The target is an HPt domain-containing protein from Bacteroidota.

Target sequence: MEHYKHINVELLNEVVDGSKELIRDLAEMFFNQAPIFSLQLDELNSKKDFVALGKLAHKIKGSVSTLGMDKIASKMKELETIAKQGLDQEKYPELIQYFKTTSKDAMVELNDLLKRL

Starting minibinder sequence: MIRFRYFKNGDDLYALAIFPSGRLLLLDSEGSVMLFDDEDVDDGDVEDLDDDEAEEFFREKFPRFFEQ

Folding the sequences together gives this model.
Amino acid sequence: MEHYKHINVELLNEVVDGSKELIRDLAEMFFNQAPIFSLQLDELNSKKDFVALGKLAHKIKGSVSTLGMDKIASKMKELETIAKQGLDQEKYPELIQYFKTTSKDAMVELNDLLKRL
Amino acid sequence: MIRFRYFKNGDDLYALAIFPSGRLLLLDSEGSVMLFDDEDVDDGDVEDLDDDEAEEFFREKFPRFFEQ
């Protein structure tokens, strides 16, 4: 019955071969990492280090994908693609803000999921 | 049991976690876990590692992966 807006629970279970211990571990790692990612995205954008910004977006995409967060992964893929080319820089703040806001919503869902494990 | 391969890509250290199902997760030296993507090794300077130091490092950072 786990119906979430931001988390594909079926995919998350597939990622870890049904290991509830690893689901908890992945979620707790994300709780710790998401605020750090948010600060790093802002810093790299403000420094105009767009190669590094794209590399960070790639890393975030891979990380949120383990948790079944396909919408966040899609936005990070967009950021990765345009940042590595230095294109569409006016979009970077909105893509970063999307991550900051949506990752917080996803963490609320992750906490609920952890209670049901 | 999850199996591990360790490698560097440039200066960056990684562990590839290989699940019995065939699922591949990438673990990095900063504590992140990511779905493995072939693009993660396409950039060229991949060097396989088979030493105890890499294993000890990732066992300390990701203990539950090594307990599976």

Every structure and binding outcome here comes from computation, not from experiment.

Is the binder mutation p.Ser32Thr a predicted improvement or a regression in binding over the starting design?

Result: An improvement. In strand 4, Ser32 only grazes target Gln33, Phe37 and Lys59, whereas Thr32 hydrogen-bonds to Gln33 and rests against Lys59. Threonine keeps a hydroxyl, adds a methyl group and suits a strand, which probably helps it make both contacts. This becomes the working design.

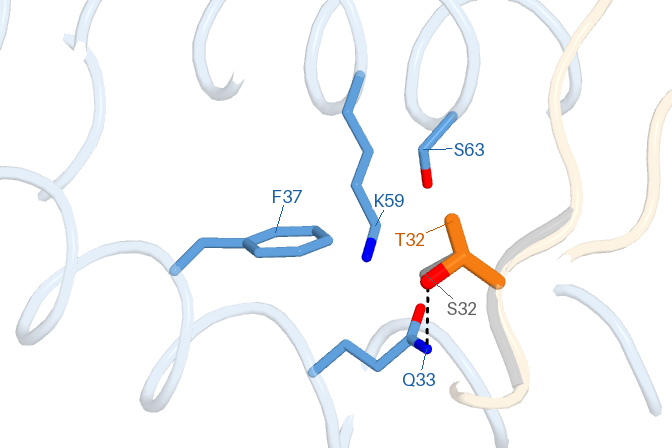
The site of p.Ser32Thr, with the old side chain gray, the new one orange, and target Gln33, Phe37, Lys59 and Ser63 blue. The close-ups each come from a single predicted structure, whose polar contacts are dashed; some don't hold up in repeat predictions, and the text doesn't count them.

Is the modelled effect of p.Asp40Tyr on affinity enhancing, neutral or detrimental?

Result: Enhancing. Loop residue Asp40 hydrogen-bonds to target His58, while Tyr40 lies against it, plausibly offering the histidine ring a broader surface. Binder Asp37 trades its packing with His58 and its salt bridge to target Lys61 for a hydrogen bond to His58, and binder Glu39 gains a salt bridge to target Lys84. The mutation joins Thr32 in the working design.

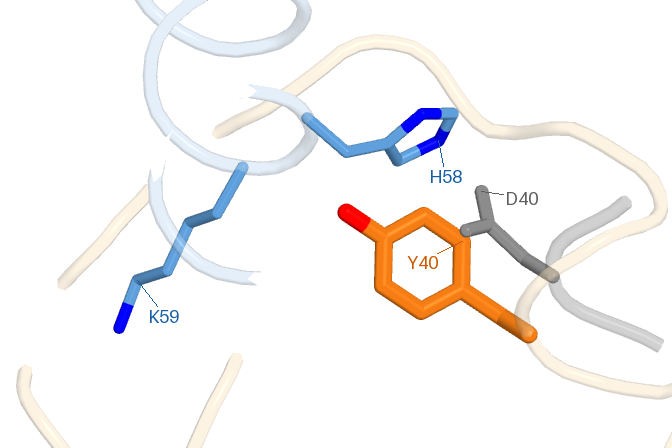
The mutation p.Asp40Tyr beside target His58 and Lys59.

What is the expected effect of p.Ile2Leu/p.Asp28Asn on binding?

Result: Expected to diminish binding. Loop position 2 hardly reaches target Leu22 with either side chain. In strand 3, neutral Asn28 loses the salt bridge from Asp28 to target Lys59, and binder Glu30 loses its backbone hydrogen bond to target Gln33. The missing charge is a plausible cause, though the mutations are not separated here. Neither is kept.

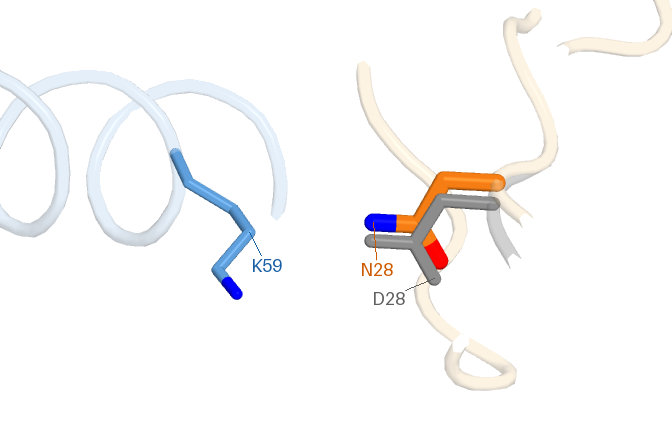
The mutation p.Asp28Asn beside target Lys59.

What is p.Asp28Gln predicted to do to binding?

Result: It impairs binding greatly. Gln28 also gives up the salt bridge to target Lys59. Binder Val33 gains contact with target Met29, but hydrogen bonds vanish from binder Glu30 to target Gln33 and from binder Asp37 and Glu39 to target His58. This single mutation suggests that a neutral amide cannot stand in for the negative charge. Asp28 stays.

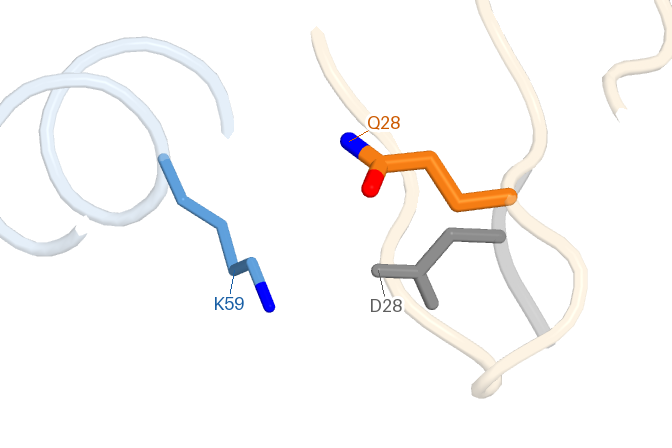
The mutation p.Asp28Gln with target Lys59.

Is predicted binding tighter or looser after p.Thr32Lys?

Result: Much looser. Thr32 hydrogen-bonds to target Gln33 and leans on target Lys59. With Lys32, the binder cannot be placed reliably on the target, so there are no new contacts to interpret. A long, positive side chain might be repelled by Lys59, but that is conjecture. The working design keeps Thr32.

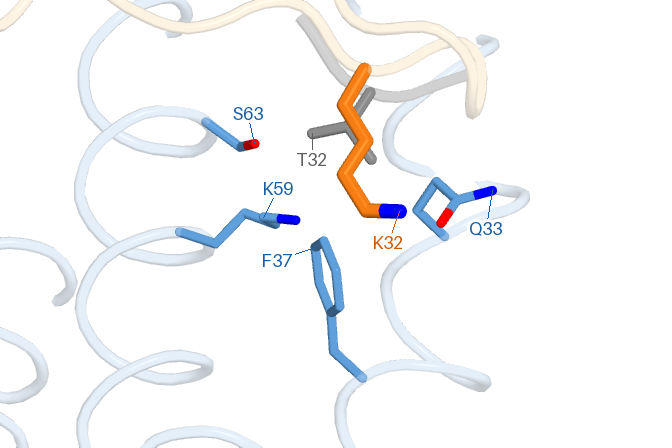
The site of p.Thr32Lys with target Gln33, Phe37, Lys59 and Ser63.

Up, down or flat: where does computed binding go after p.Asp37Glu?

Result: Down. The longer loop side chain forms a salt bridge with target Lys61 in place of the hydrogen bond to target His58, and binder Glu39 loses its salt bridge to target Lys84. Since the charge is unchanged, reach seems to matter here. The mutation is dropped.

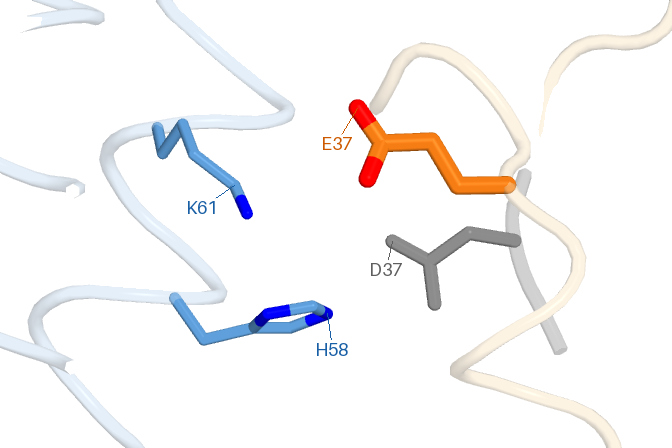
The mutation p.Asp37Glu near target His58 and Lys61.

In predicted binding, is p.Gly31Arg/p.Phe62Ile an improvement or a regression over the working design?

Result: A regression. In strand 4, Gly31 makes a backbone hydrogen bond to target Gln33, whereas Arg31 lies against target Met29. Loop position 62 touches Met29 with either side chain. Binder Val33 gains contact with Met29 and a backbone hydrogen bond to target Ser63, but binder Glu30 loses its backbone bond to Gln33. The lost bonds or the lost aromatic ring could be responsible, and neither mutation is kept.

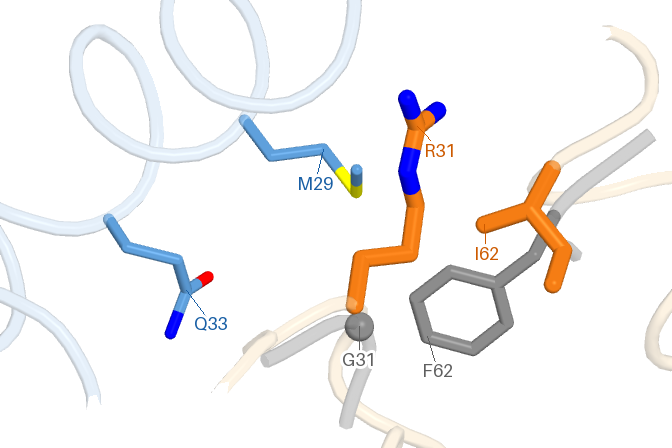
The pair p.Gly31Arg/p.Phe62Ile with target Met29 and Gln33.

Is p.Arg23Ile/p.Gln68Trp enhancing, neutral or detrimental for modelled affinity?

Result: Detrimental. In strand 3, Ile23 contacts target Val15 as Arg23 does. At the binder's end, Trp68 sits against target Ser19 and Leu22 but lacks the hydrogen bonds of Gln68 to target Ser19 and Glu21. Binder Phe19 leaves target Val16 and Asp17, and binder Ser21 loses a hydrogen bond to Asp17. These losses seem to outweigh a new contact from binder Val33 to target Met29. Both mutations are set aside.

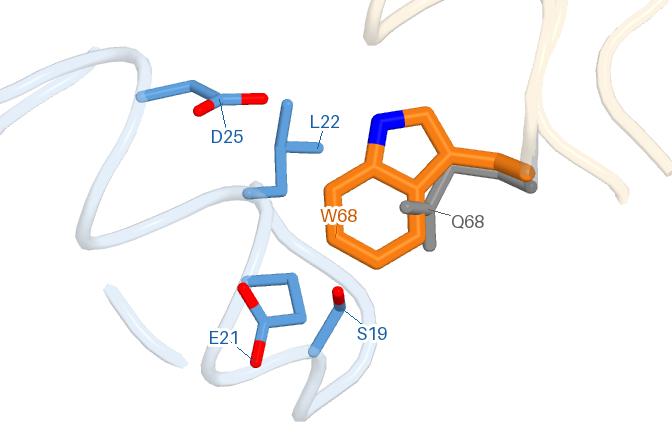
The mutation p.Gln68Trp with target Ser19, Glu21, Leu22 and Asp25.

In short, how is p.Gly31Gln/p.Phe62Ile expected to affect binding?

Result: Expected to diminish binding. Gln31 only brushes target Met29 and Gln33, without the backbone hydrogen bond of Gly31, while Ile62 still meets Met29. Binder Val33 gains contacts with target Met29 and Ser63, and binder Phe65 with target Leu26, yet the design is not kept. Glycine may permit a backbone shape that favors the bond to Gln33, but both designs that replace it also carry Ile62, so the cause stays open.

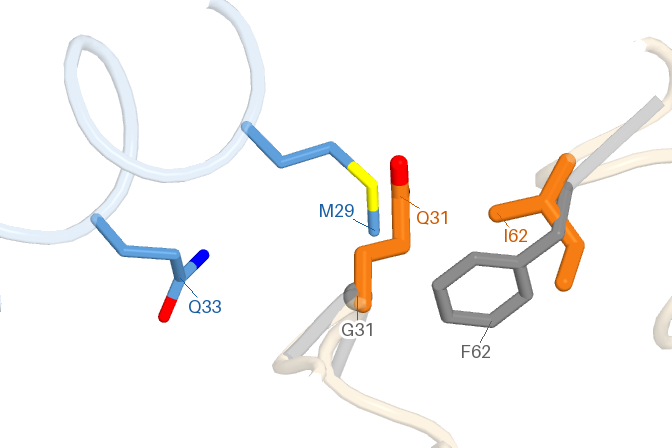
The pair p.Gly31Gln/p.Phe62Ile beside target Met29 and Gln33.

What does p.Val33Trp do to predicted binding?

Result: It impairs binding severely. Val33, in strand 4, nestles against target Leu26. Trp33 keeps that contact, reaches target Met29 and makes a backbone hydrogen bond to target Ser63, while binder Arg64 loses its packing with target Asp25. The contacts do not explain so large a drop; the bulky ring may simply fit poorly. Val33 stays.

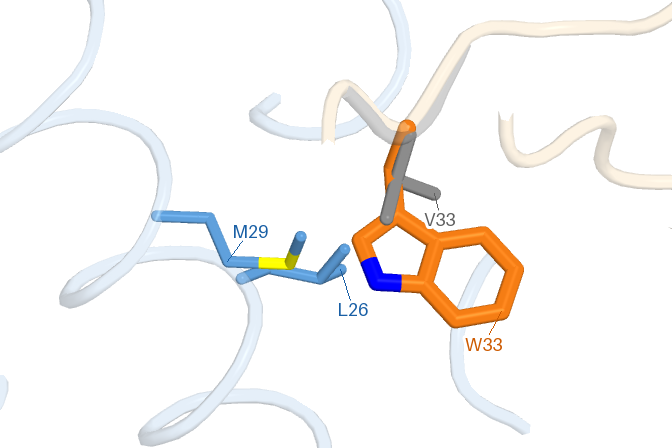
The mutation p.Val33Trp with target Leu26 and Met29.

Should we expect tighter or looser binding after p.Glu39Leu/p.Phe62Tyr?

Result: Looser. Loop residue Glu39 touches and hydrogen-bonds to target His58 and pairs with target Lys84, despite lying near the like-charged target Glu80. Leu39 holds no lasting contact, and Tyr62 meets target Met29 as Phe62 does. Binder Leu35, Asp38 and Tyr40 pick up contacts, but binder Asp37 loses its bond to His58. Losing the glutamate's polar partners may be the cost, though Tyr62 could contribute. The working design is unchanged.

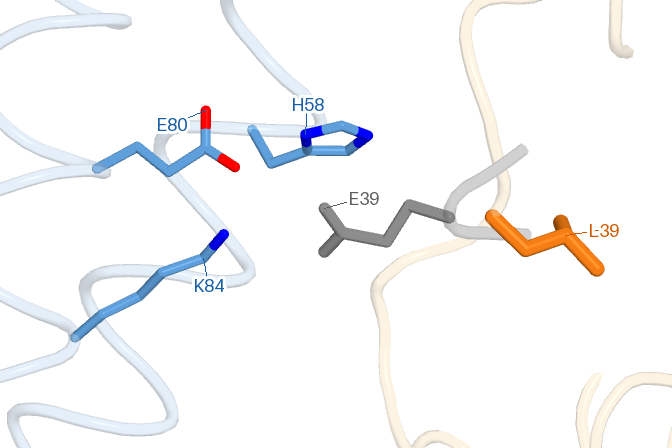
The mutation p.Glu39Leu with target His58, Glu80 and Lys84.

Is modelled binding up, down or flat after p.Phe19Arg?

Result: Down. In strand 2, Phe19 covers target Val16, Asp17 and Leu22. Arg19 still touches Leu22, hydrogen-bonds to the Val16 backbone and forms a salt bridge with Asp17. Binder Leu25 loses contact with target Val15, while binder Val33 and Phe65 reach target Met29. This largely nonpolar patch probably favors an aromatic ring over a charge that must shed water. Phe19 is retained.

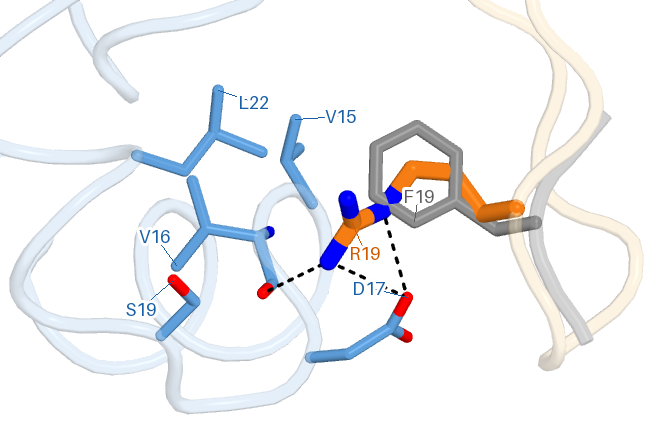
The mutation p.Phe19Arg among target Val15, Val16, Asp17, Ser19 and Leu22.

For computed binding, is p.Asp37Tyr an improvement or a regression?

Result: A large regression. Tyr37 loses the hydrogen bond to target His58 and only skims target Gly62 and Ser65. Binder Glu39 is no longer close to target Glu80 but loses its salt bridge to target Lys84, and binder Glu30 loses its backbone bond to target Gln33. Both larger replacements for Asp37 cost the Lys84 bridge, suggesting that the short aspartate helps arrange this loop. Asp37 stays.

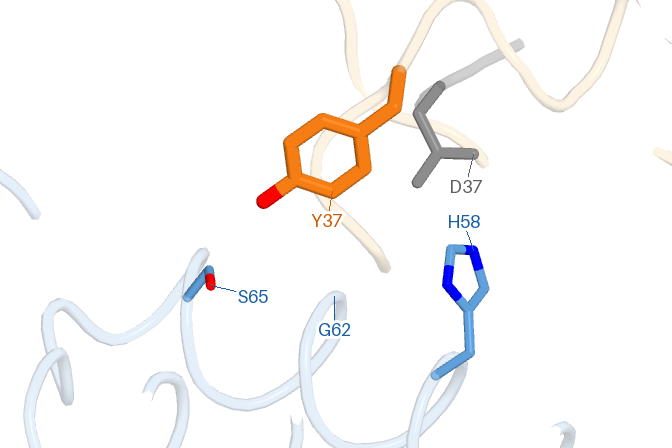
The mutation p.Asp37Tyr with target His58, Gly62 and Ser65.

How would you classify the predicted effect of p.Lys61Arg on affinity: enhancing, neutral or detrimental?

Result: Neutral. Binder position 61, in helix 1, scarcely reaches target Met29 as either lysine or arginine. Exchanging one positive side chain for another at the fringe of the interface apparently matters little. The working design keeps its lysine.

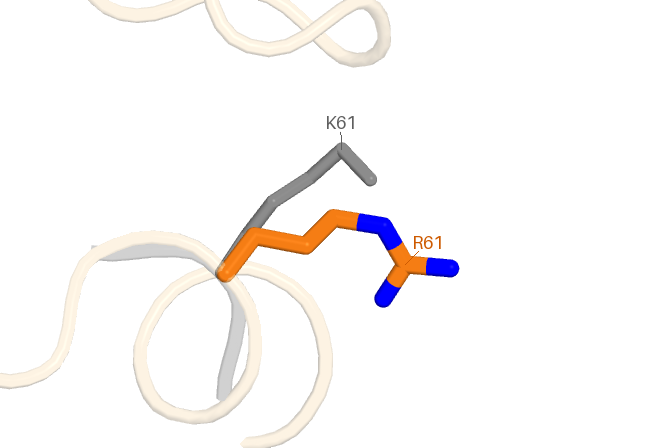
The binder mutation p.Lys61Arg, with no target residue near enough to be drawn.

What effect on binding is expected from p.Arg23Asn/p.Leu35Glu?

Result: Expected to enhance binding. Arg23 rests on target Val15, whereas the shorter Asn23 hydrogen-bonds to the backbone of target Glu14 and to target Asp17. In the loop, Glu35 keeps the backbone-to-backbone hydrogen bond with target Gly62 and the contact with target Ser65, but leaves target Thr66, which binder Leu25 now touches.

Binder Val33 gains a backbone bond to target Ser63 and binder Phe65 reaches target Leu26, while binder Glu39 loses its hydrogen bond to target His58. The new bonds and packing plausibly explain the gain, but neither mutation can be credited alone. Both enter the working design.

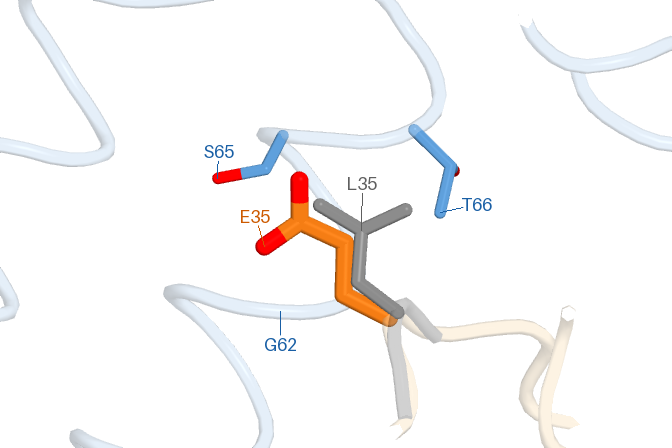
The mutation p.Leu35Glu beside target Gly62, Ser65 and Thr66.

What does p.Leu25Phe do to the modelled binding of this working design?

Result: It impairs binding greatly. In strand 3, both Leu25 and Phe25 sit against target Val15 and Thr66, so the contacts offer no explanation. A larger, rigid ring may fit badly in a space that accommodates leucine. Leu25 stays.

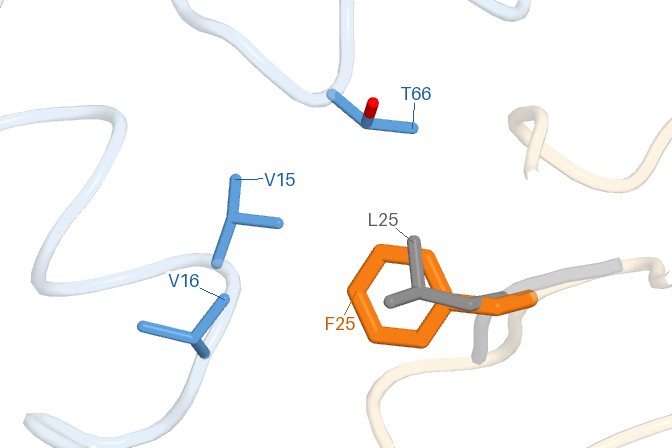
The mutation p.Leu25Phe with target Val15, Val16 and Thr66.

Is predicted binding tighter or looser after p.Val33Trp, now that the binder carries Asn23 and Glu35?

Result: Looser. Trp33 keeps the contact with target Leu26 and the backbone bond to target Ser63, and adds target Met29. However, binder Phe62 loses Met29, binder Phe65 loses Leu26, and binder Gln68 loses its hydrogen bond to target Ser19. Tryptophan appears to win its contact by displacing its neighbors. Val33 stays again.

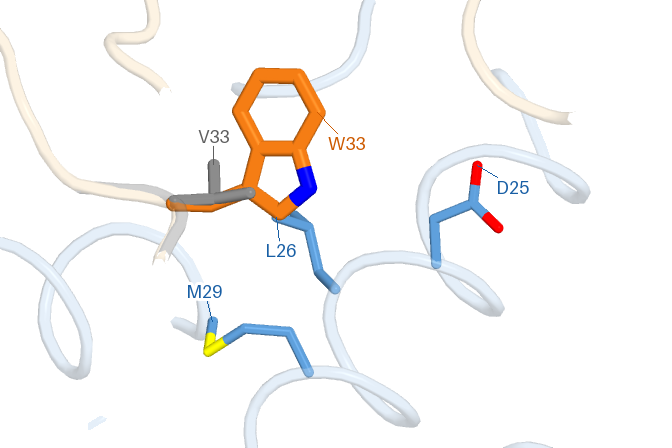
The mutation p.Val33Trp with target Asp25, Leu26 and Met29.

Up, down or flat: what is predicted for binding after p.Leu25Gln/p.Gln68Glu?

Result: Down. Gln25 still touches target Val15 and Thr66 and adds a hydrogen bond to Thr66, but Glu68 loses the hold of Gln68 on target Ser19, Glu21 and Leu22. Binder Asn23 shifts from target Glu14 and Asp17 to Val15, binder Glu35 gains a backbone bond to Thr66, and binder Val33 loses its bond to target Ser63. Repulsion between Glu68 and target Glu21, or the burial of polar Gln25, could be responsible. Neither mutation is kept.

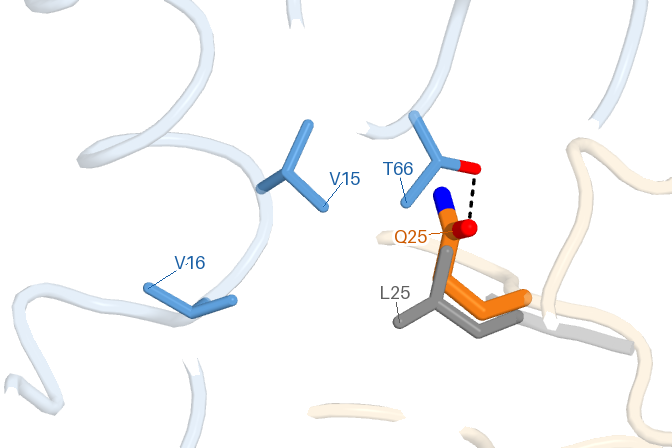
The mutation p.Leu25Gln beside target Val15, Val16 and Thr66.

The best design overall carries p.Arg23Asn/p.Ser32Thr/p.Leu35Glu/p.Asp40Tyr. It is predicted to bind far better than the starting design, and its interface is modelled with confidence.

Final sequence: MIRFRYFKNGDDLYALAIFPSGNLLLLDSEGTVMEFDDEYVDDGDVEDLDDDEAEEFFREKFPRFFEQ

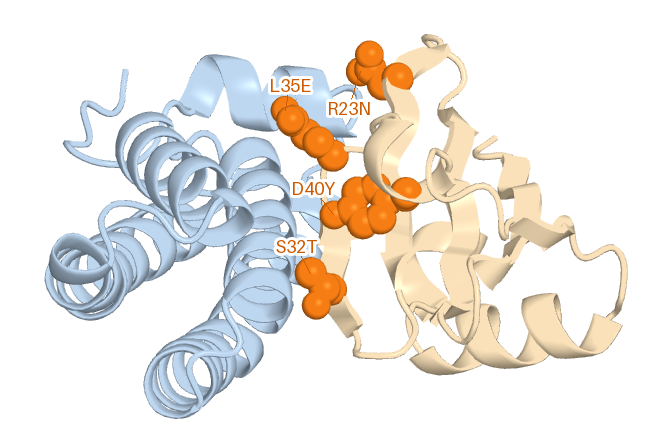
The whole final complex, with the target pale blue, the binder pale orange and the side chains that differ from the start as orange spheres.

Around target Lys59 and Gln33, the predictions favor a negative charge at binder position 28 and a compact, hydroxyl-bearing threonine at 32, with binder Glu30 supplying a further salt bridge. Around target His58, they favor a short aspartate at binder position 37 and an aromatic tyrosine at 40, with binder Glu39 reaching target Lys84. Binder Asn23 and Glu35 are favored as a pair, and the backbone at binder positions 33 and 35 bonds to target Ser63 and Gly62.

Over target Val15, Val16, Leu22, Leu26 and Met29, the predictions favor nonpolar binder side chains of matched size: an aromatic ring at 19, leucine at 25 and a small valine at 33, flanked by Phe62 and Phe65. Keeping binder Gly31, Glu39, Phe62 and Gln68 also looks sensible, though that evidence comes only from paired mutations.

In the binder, the predictions argue against neutralizing Asp28, placing a positive charge at 19 or 32, and enlarging the side chains at 25, 33 or 37, even when the replacement gains a contact of its own.